# Nanobody mutations at the surface of an acyl carrier protein

The target is an acyl carrier protein from Bacillota.

Target sequence: MDKLLEILQEVNETVDYTKEEHLIDKGILDSLAILALVTEIENEFDIEISPINLVPANFNSMESLMAMINQIKEEQ

Starting nanobody (residues numbered sequentially along the chain): QVQLVESGGGLVQAGGSLRLSCAASGSISGDYAMGWYRQAPGKQRDFLAVISSDGRTIYADSVKGRFTISRDNAKNTAYLQMNSLKVEDTAVYYCAALKAGPVFDLYWGQGTQVTVSS

Computed backbone of the complex, before any changes:
């Protein structure tokens, strides 16, 4: 969780990721942010994010991102 | 269909400069963000820089001040200007493009080799 927060803050430090639940829906994370985030998350958590996981539902909150990360790690 | 073709790689001496280009198919609109990544042998792919359609940029800390991303929307092309190159910059450099939407459209290029000699 703390590592995910650091990555998110590198992209946009003005957001309270502990409370925001509509990162994609509100346009807070746009195409620029997502492109930066995907590889940094893959490297930090040693996972491969497949195209099926590249959906707004997985990126709308820090909790949904962490849940996606944990599920991928369990499947590897 | 979006297709990405990288060019401009090659052999360069340490301290030198190199400019990479990534030409996207003519179907890329102003909606796509574009970015540059690299992968050295035996390492994971590293984020370097991304640029939005309206010119906003994010850089990895490791390359700030040395690398500059830019784009020419009329040509559907992104560029990576690499200055003060070091041997550790040796890698295959990849272009990517992403459009957020109901699903995320993410595309990768095939890569171009950059080799920095001492």
């Amino acid at each position: 969780m703390d590592k995910l927060l650091e990555i998110l803050q590198e992209v946009n430090e003005t957001v309270d990721y502990t409370k925001e639940e509509h990162l994609i829906d509100k346009g807070i994370l746009d195409s620029l942010a997502i492109l930066a985030l995907v590889t940094e998350i893959e490297n930090e958590f040693d996972i491969e994010i497949s195209p099926i996981n590249l959906v707004p539902a997985n990126f709308n909150s820090m909790e949904s991102l962490m849940a996606m990360i944990n599920q991928i790690k369990e499947e590897q | 269909q979006v297709q990405l073709v990288e060019s401009g790689g090659g052999l360069v001496q340490a301290g030198g400069s190199l400019r990479l280009s990534c030409a996207a198919s003519g179907s890329i609109s102003g909606d796509y963000a574009m970015g540059w990544y690299r992968q050295a042998p035996g390492k994971q792919r590293d984020f370097l820089a991304v640029i939005s359609s309206d010119g906003r940029t994010i850089y990895a800390d490791s390359v700030k001040g040395r690398f500059t991303i830019s784009r020419d929307n009329a040509k559907n092309t992104a560029y990576l200007q690499m200055n003060s190159l070091k041997v550790e910059d040796t890698a295959v450099y990849y272009c990517a493009a992403l459009k957020a939407g109901p699903v995320f459209d993410l595309y990768w290029g095939q890569g171009t080799q950059v080799t920095v000699s001492s």

All structures and binding effects described here are computed, and none has been measured.

## CDR3 and CDR2 on the nonpolar face

The first variant carries L106M, in CDR3, and is predicted to be neutral. Methionine rests against the target's Leu54 as leucine did, so either nonpolar side chain seems to serve. Elsewhere, the binder's Ala33 loses touch with target Leu32 and its Phe104 loses a backbone hydrogen bond to target Leu54, at no evident cost. The starting design remains the template, the best design so far and the one that receives the next mutations.

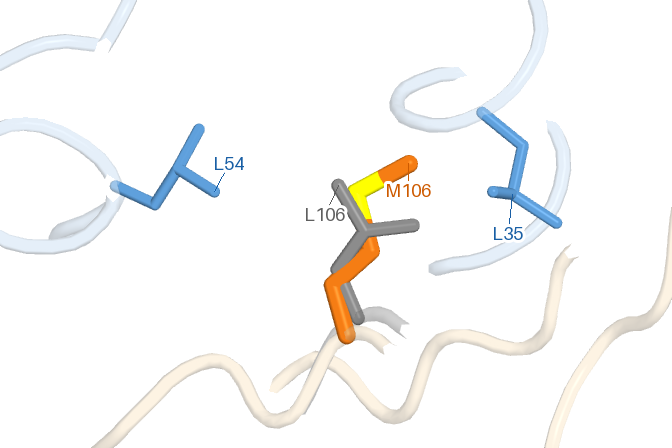
L106M near target Leu35 and Leu54, with the old side chain in gray, the new one in orange and target residues in blue. These views use one predicted model apiece and draw its polar contacts as dashes; only those that persist from model to model count as bonds in the text.

V50L+F104L is expected to be a far stronger binder and becomes the template. In CDR2, Val50 lay against the target's helical residues Leu32 and Leu35, and the longer leucine also reaches Ala36. In CDR3, Leu104 keeps phenylalanine's contacts with target Ile24, Ile34, Leu54 and Phe59, but gives up Val55, Pro56 and the backbone hydrogen bond. The framework's Tyr37 shifts its hydrogen bond from target Leu35 to Thr39. The leucines may fit this nonpolar surface more snugly, though neither can be credited alone.

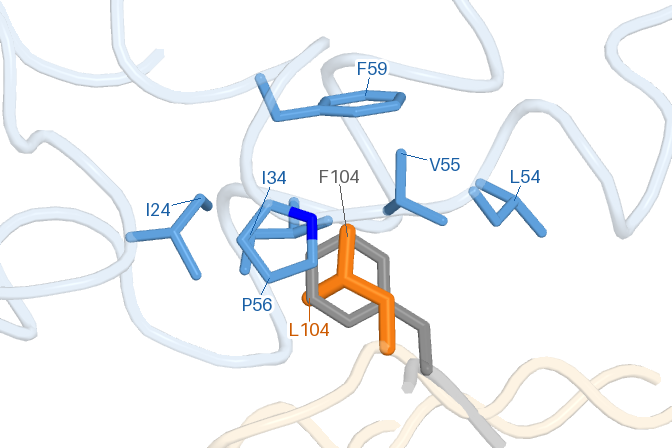
F104L among target Ile24, Ile34, Leu54, Val55, Pro56 and Phe59.

With L50V+L98V, the nanobody is far less likely to bind, by the model, and the template stays. Leu50 covered target Leu32, Leu35 and Ala36, while Leu98 in CDR3 lay against target Ser31, Ile34 and Leu35. The variant has no reliable docked structure. Shortening both side chains may leave Leu35 poorly covered, but their separate effects cannot be read from this pair.

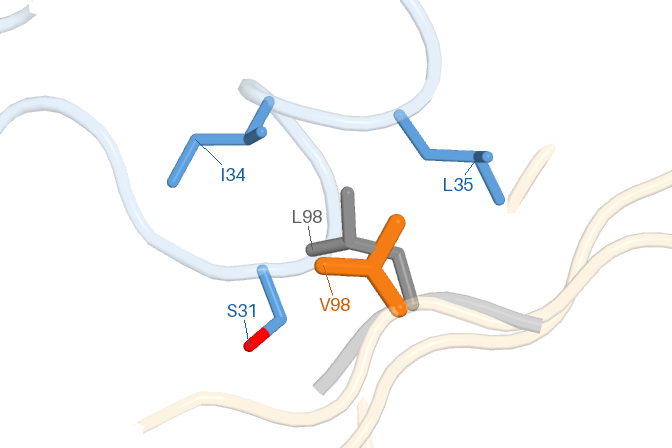
L98V beside target Ser31, Ile34 and Leu35.

## CDR1, the CDR3 loop and the edge of CDR2

D31Y, in CDR1, is computed to be neutral and is not kept. The binder's Asp31 made a backbone hydrogen bond to target Ser31. Tyrosine instead hydrogen-bonds to target Asp30 and leans on both residues, while the binder's Ala100 loses contact with Ser31. One set of polar contacts appears to replace another of similar worth.

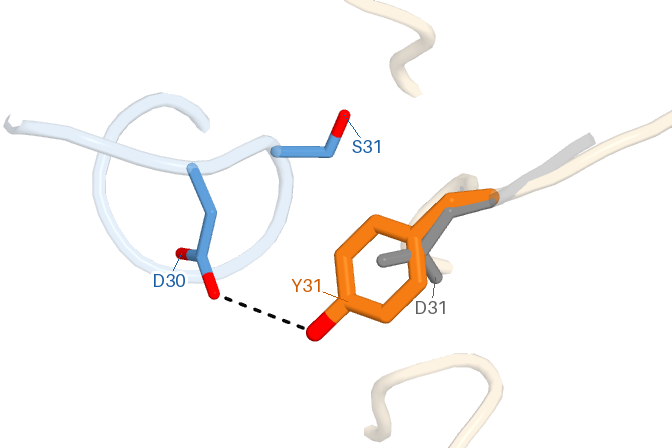
D31Y next to target Asp30 and Ser31.

I58V+L104K is predicted to be strongly deleterious and is discarded. Ile58 in CDR2 touched target Leu32, and Leu104 sat among target Ile24, Ile34, Leu54 and Phe59. The model cannot place this variant with confidence. Lysine is the likelier cause, since burying a charge among nonpolar side chains is costly, although both mutations arrive together.

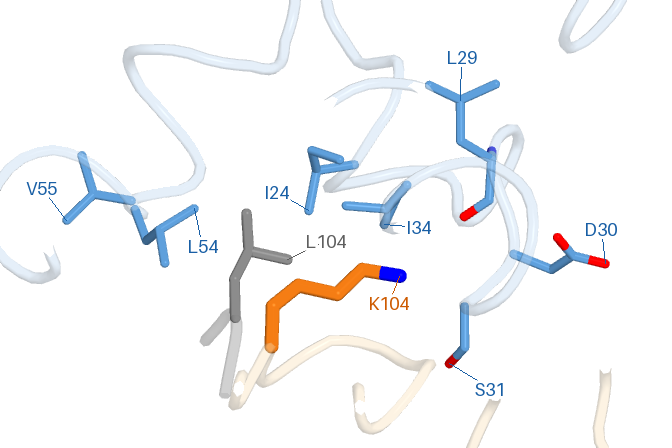
L104K laid onto the earlier design's pose, near target Ile24, Asp30, Ser31, Ile34, Leu54 and Val55.

The CDR3 mutation V103T is predicted to boost binding, and it joins the template. Valine had no consistent contact with the target, and threonine only grazes target Pro56. Next door, the binder's Leu104 picks up target Val55. A hydroxyl may suit this largely exposed position better than a methyl, or may help the loop settle, but the contacts explain little of the gain.

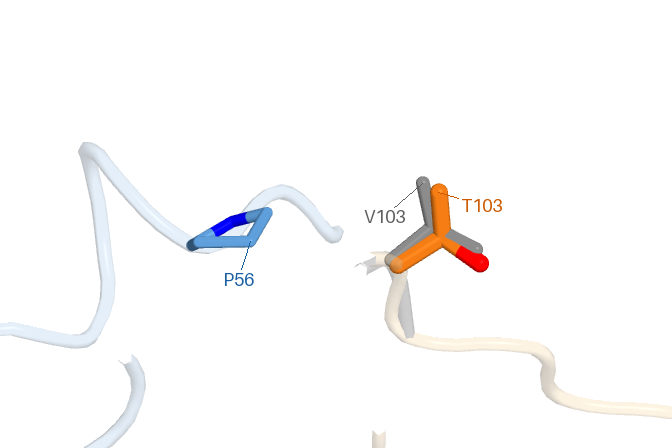
V103T near target Pro56.

On its own, I58V is computed to make no real difference, so the template keeps Ile58. The shorter valine no longer holds steady contact with target Leu32, which suggests that this contact contributes little. It also strengthens the case that lysine was behind the predicted loss in I58V+L104K.

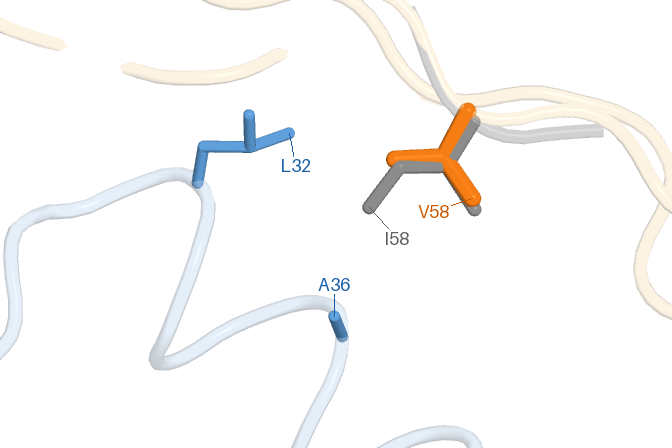
I58V near target Leu32 and Ala36.

Y32S+L104V is expected to be a weaker binder and is set aside. At CDR1 position 32, serine only brushes target Ser31, as tyrosine did. The bigger change is at 104, where leucine reached target Ile24, Leu54, Val55, Pro56 and Phe59, and valine retains only Leu54. The binder's Asp31 gains hydrogen bonds to target Ser31 but also nears the like charge of target Asp30. An underfilled patch around 104 is a plausible cause, though the pair does not isolate it.

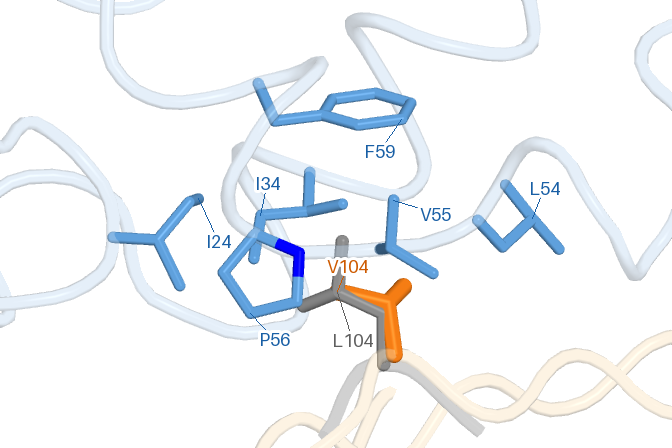
L104V among target Ile24, Ile34, Leu54, Val55, Pro56 and Phe59.

## Around the target's Ser31 to Ala36

L98K is predicted to diminish binding sharply, leaving the template unchanged. Leucine fitted against target Ser31, Ile34 and Leu35, whereas the lysine variant finds no dependable binding mode. The target is acidic overall, but this spot is mostly nonpolar and probably offers a buried amine no partner.

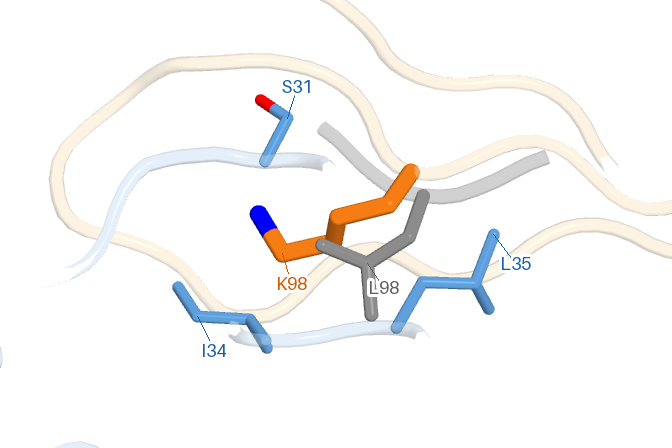
L98K beside target Ser31, Ile34 and Leu35.

Y32I is computed to be favorable and is carried forward. Like tyrosine, isoleucine makes only glancing contact with target Ser31. The neighboring binder residue Asp31, however, now lies against Ser31 and forms hydrogen bonds with it, including to its backbone, while the binder's Leu104 lets go of target Val55. Isoleucine may act indirectly by shaping CDR1. Similar hydrogen bonds appeared in Y32S+L104V, so they do not guarantee a gain.

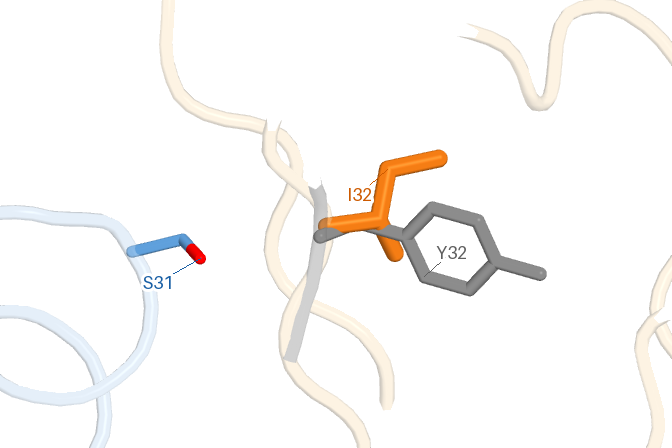
Y32I near target Ser31.

The model makes A33F+L98I far less likely to bind, and it is dropped. Ala33 in CDR1 sat close against target Ser31 and Leu32, with a backbone hydrogen bond to Ser31, and Leu98 met target Ser31, Ile34 and Leu35. No trustworthy complex emerges for the variant. A phenyl ring may not fit where alanine did, and isoleucine branches closer to the backbone than leucine. Either could disturb the fit.

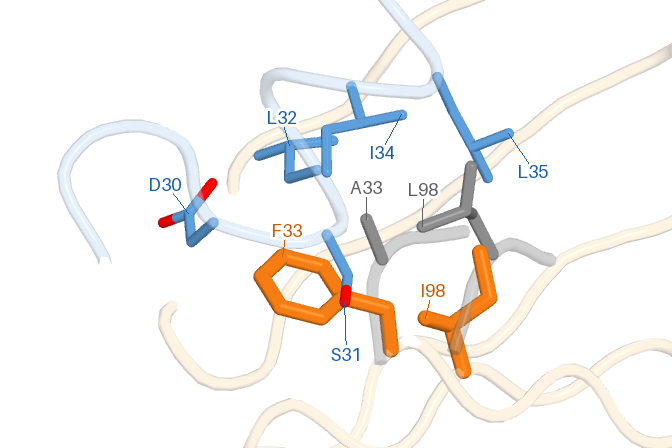
A33F+L98I beside target Asp30, Ser31, Leu32, Ile34 and Leu35.

S29F, in CDR1, is predicted to be neutral and is not adopted. Neither serine nor phenylalanine makes lasting contact with the target, so the added nonpolar surface presumably has nothing to bind.

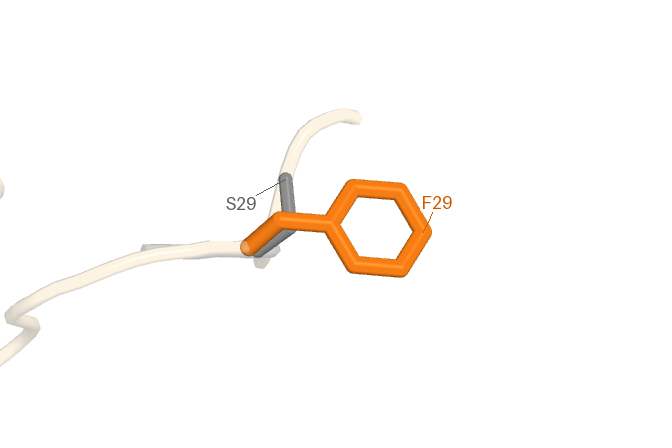
S29F, with no target residue close enough to be drawn.

For L50I, the model expects about the same binding, and Leu50 stays. Isoleucine covers the same target residues, Leu32, Leu35 and Ala36. This position seems to accept either branching pattern in a nonpolar side chain of this size.

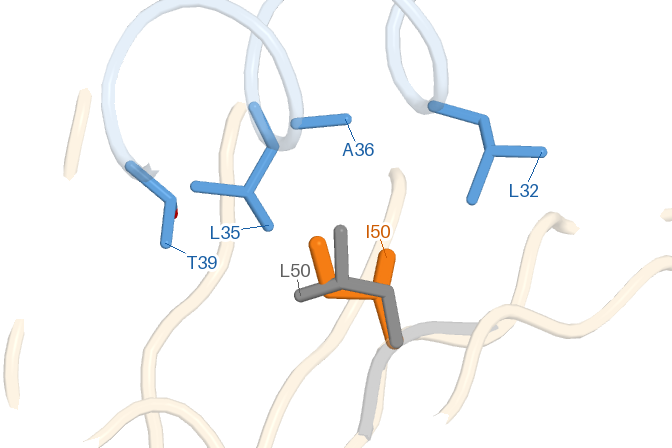
L50I against target Leu32, Leu35, Ala36 and Thr39.

G35F, at the end of CDR1, is computed to be highly unfavorable and is rejected. The binder's Gly35 lay just within reach of target Leu35, and with phenylalanine there the model loses any clear docking. Glycine's lack of a side chain probably leaves room for Leu35, which a ring would crowd out.

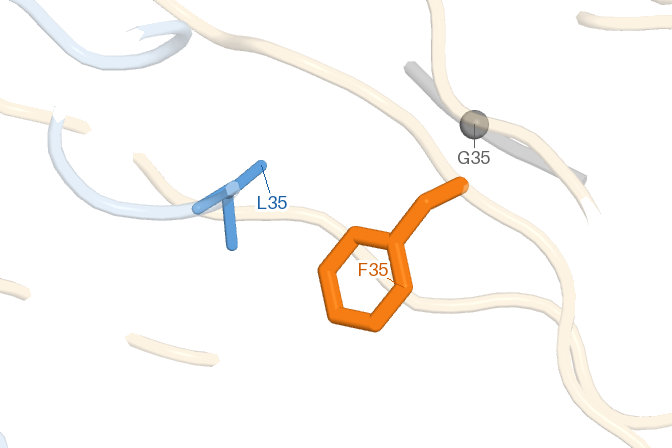
G35F facing target Leu35.

## CDR2 and CDR3 on either side of the helix

I58V, now made on the template containing Ile32, is again predicted to be neutral and is not kept. This time valine preserves isoleucine's contact with target Leu32. The result is the same with or without that contact, consistent with a minor role for it.

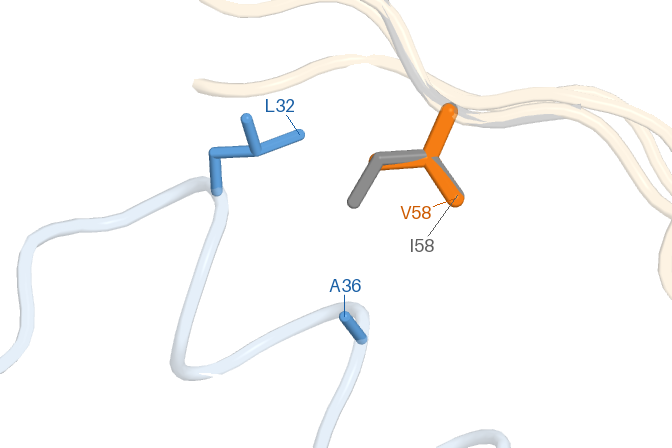
I58V beside target Leu32 and Ala36.

L98V alone is expected to give a much weaker binder, so the template retains Leu98. Valine still touches target Ser31, Ile34 and Leu35. The binder even gains a salt bridge from Arg45 to target Glu42 and a contact from Leu106 to target Pro51, so the contacts do not explain the loss. The shorter side chain may fill the space less well while touching the same neighbors. This mutation could be enough to account for the earlier L50V+L98V result.

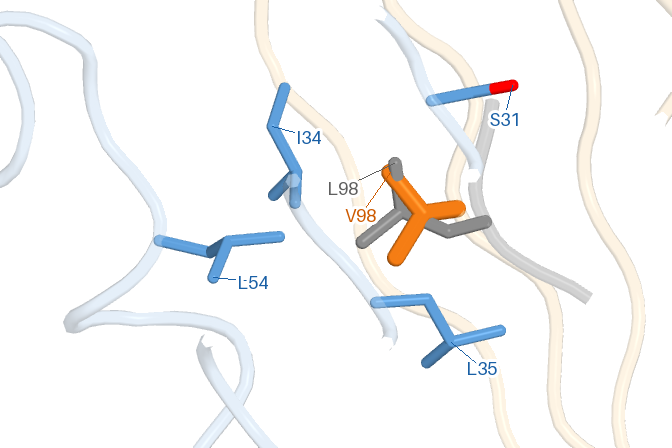
L98V near target Ser31, Ile34, Leu35 and Leu54.

A33L+A100D is predicted to be severely deleterious and is not retained. Both of the binder's alanines sat against target Ser31, with Ala33 also touching target Leu32, and the variant yields no convincing complex. Leucine may be too large at 33, and aspartate in CDR3 brings negative charge toward an acidic target. The pair leaves open which matters more.

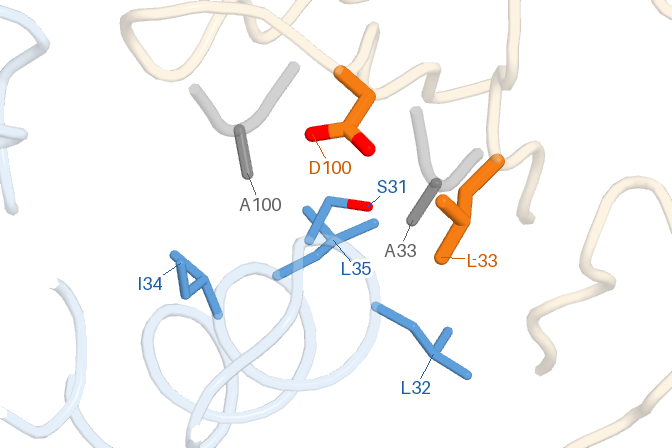
A33L+A100D near target Ser31, Leu32, Ile34 and Leu35.

A100S is computed to be neutral, and Ala100 remains. Serine rests on target Ser31 as alanine did, suggesting that a small, uncharged hydroxyl is tolerated here but adds little.

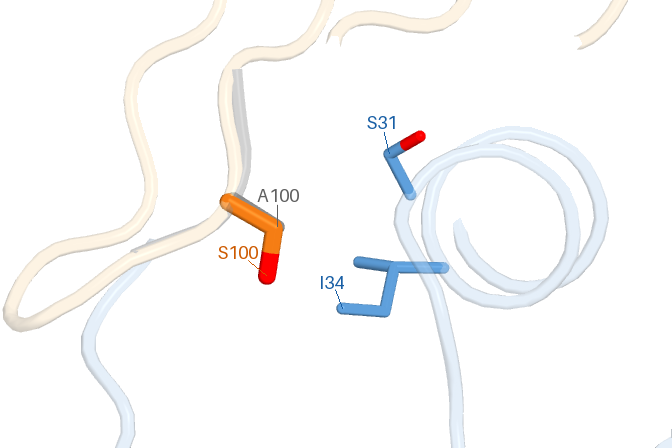
A100S beside target Ser31 and Ile34.

## The complex as a whole

The best design combines Y32I+V50L+V103T+F104L. It is predicted to be a far stronger binder than the starting nanobody, and its interface is modelled with confidence.

Final sequence: QVQLVESGGGLVQAGGSLRLSCAASGSISGDIAMGWYRQAPGKQRDFLALISSDGRTIYADSVKGRFTISRDNAKNTAYLQMNSLKVEDTAVYYCAALKAGPTLDLYWGQGTQVTVSS

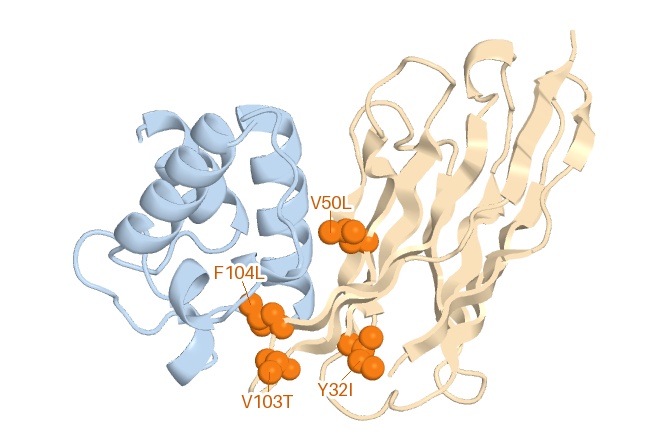
The whole final complex, with the target in pale blue, the binder in pale orange and side chains that differ from the start as orange spheres.

The predictions favor nonpolar side chains of the right size over the target's Leu32, Ile34, Leu35 and Ala36 and the nearby patch of Ile24, Leu54 and Phe59. Binder position 98 has the clearest preference, for leucine over valine or lysine. Position 50 takes leucine or isoleucine, and the best design has leucine at 104. Around this core, the binder's Asp31 and Ala33 hydrogen-bond to target Ser31, Arg56 pairs with target Asp30, and Tyr37 hydrogen-bonds to target Thr39. Isoleucine at binder position 32 and threonine at 103 are favored despite little direct contact, while 29, 31, 58, 100 and 106 each tolerate a substitution.

The model disfavors bulk at binder position 35 and shortening or charging position 98. On the weaker evidence of paired mutations, it also argues against large side chains at 33, valine or lysine at 104, and aspartate at 100.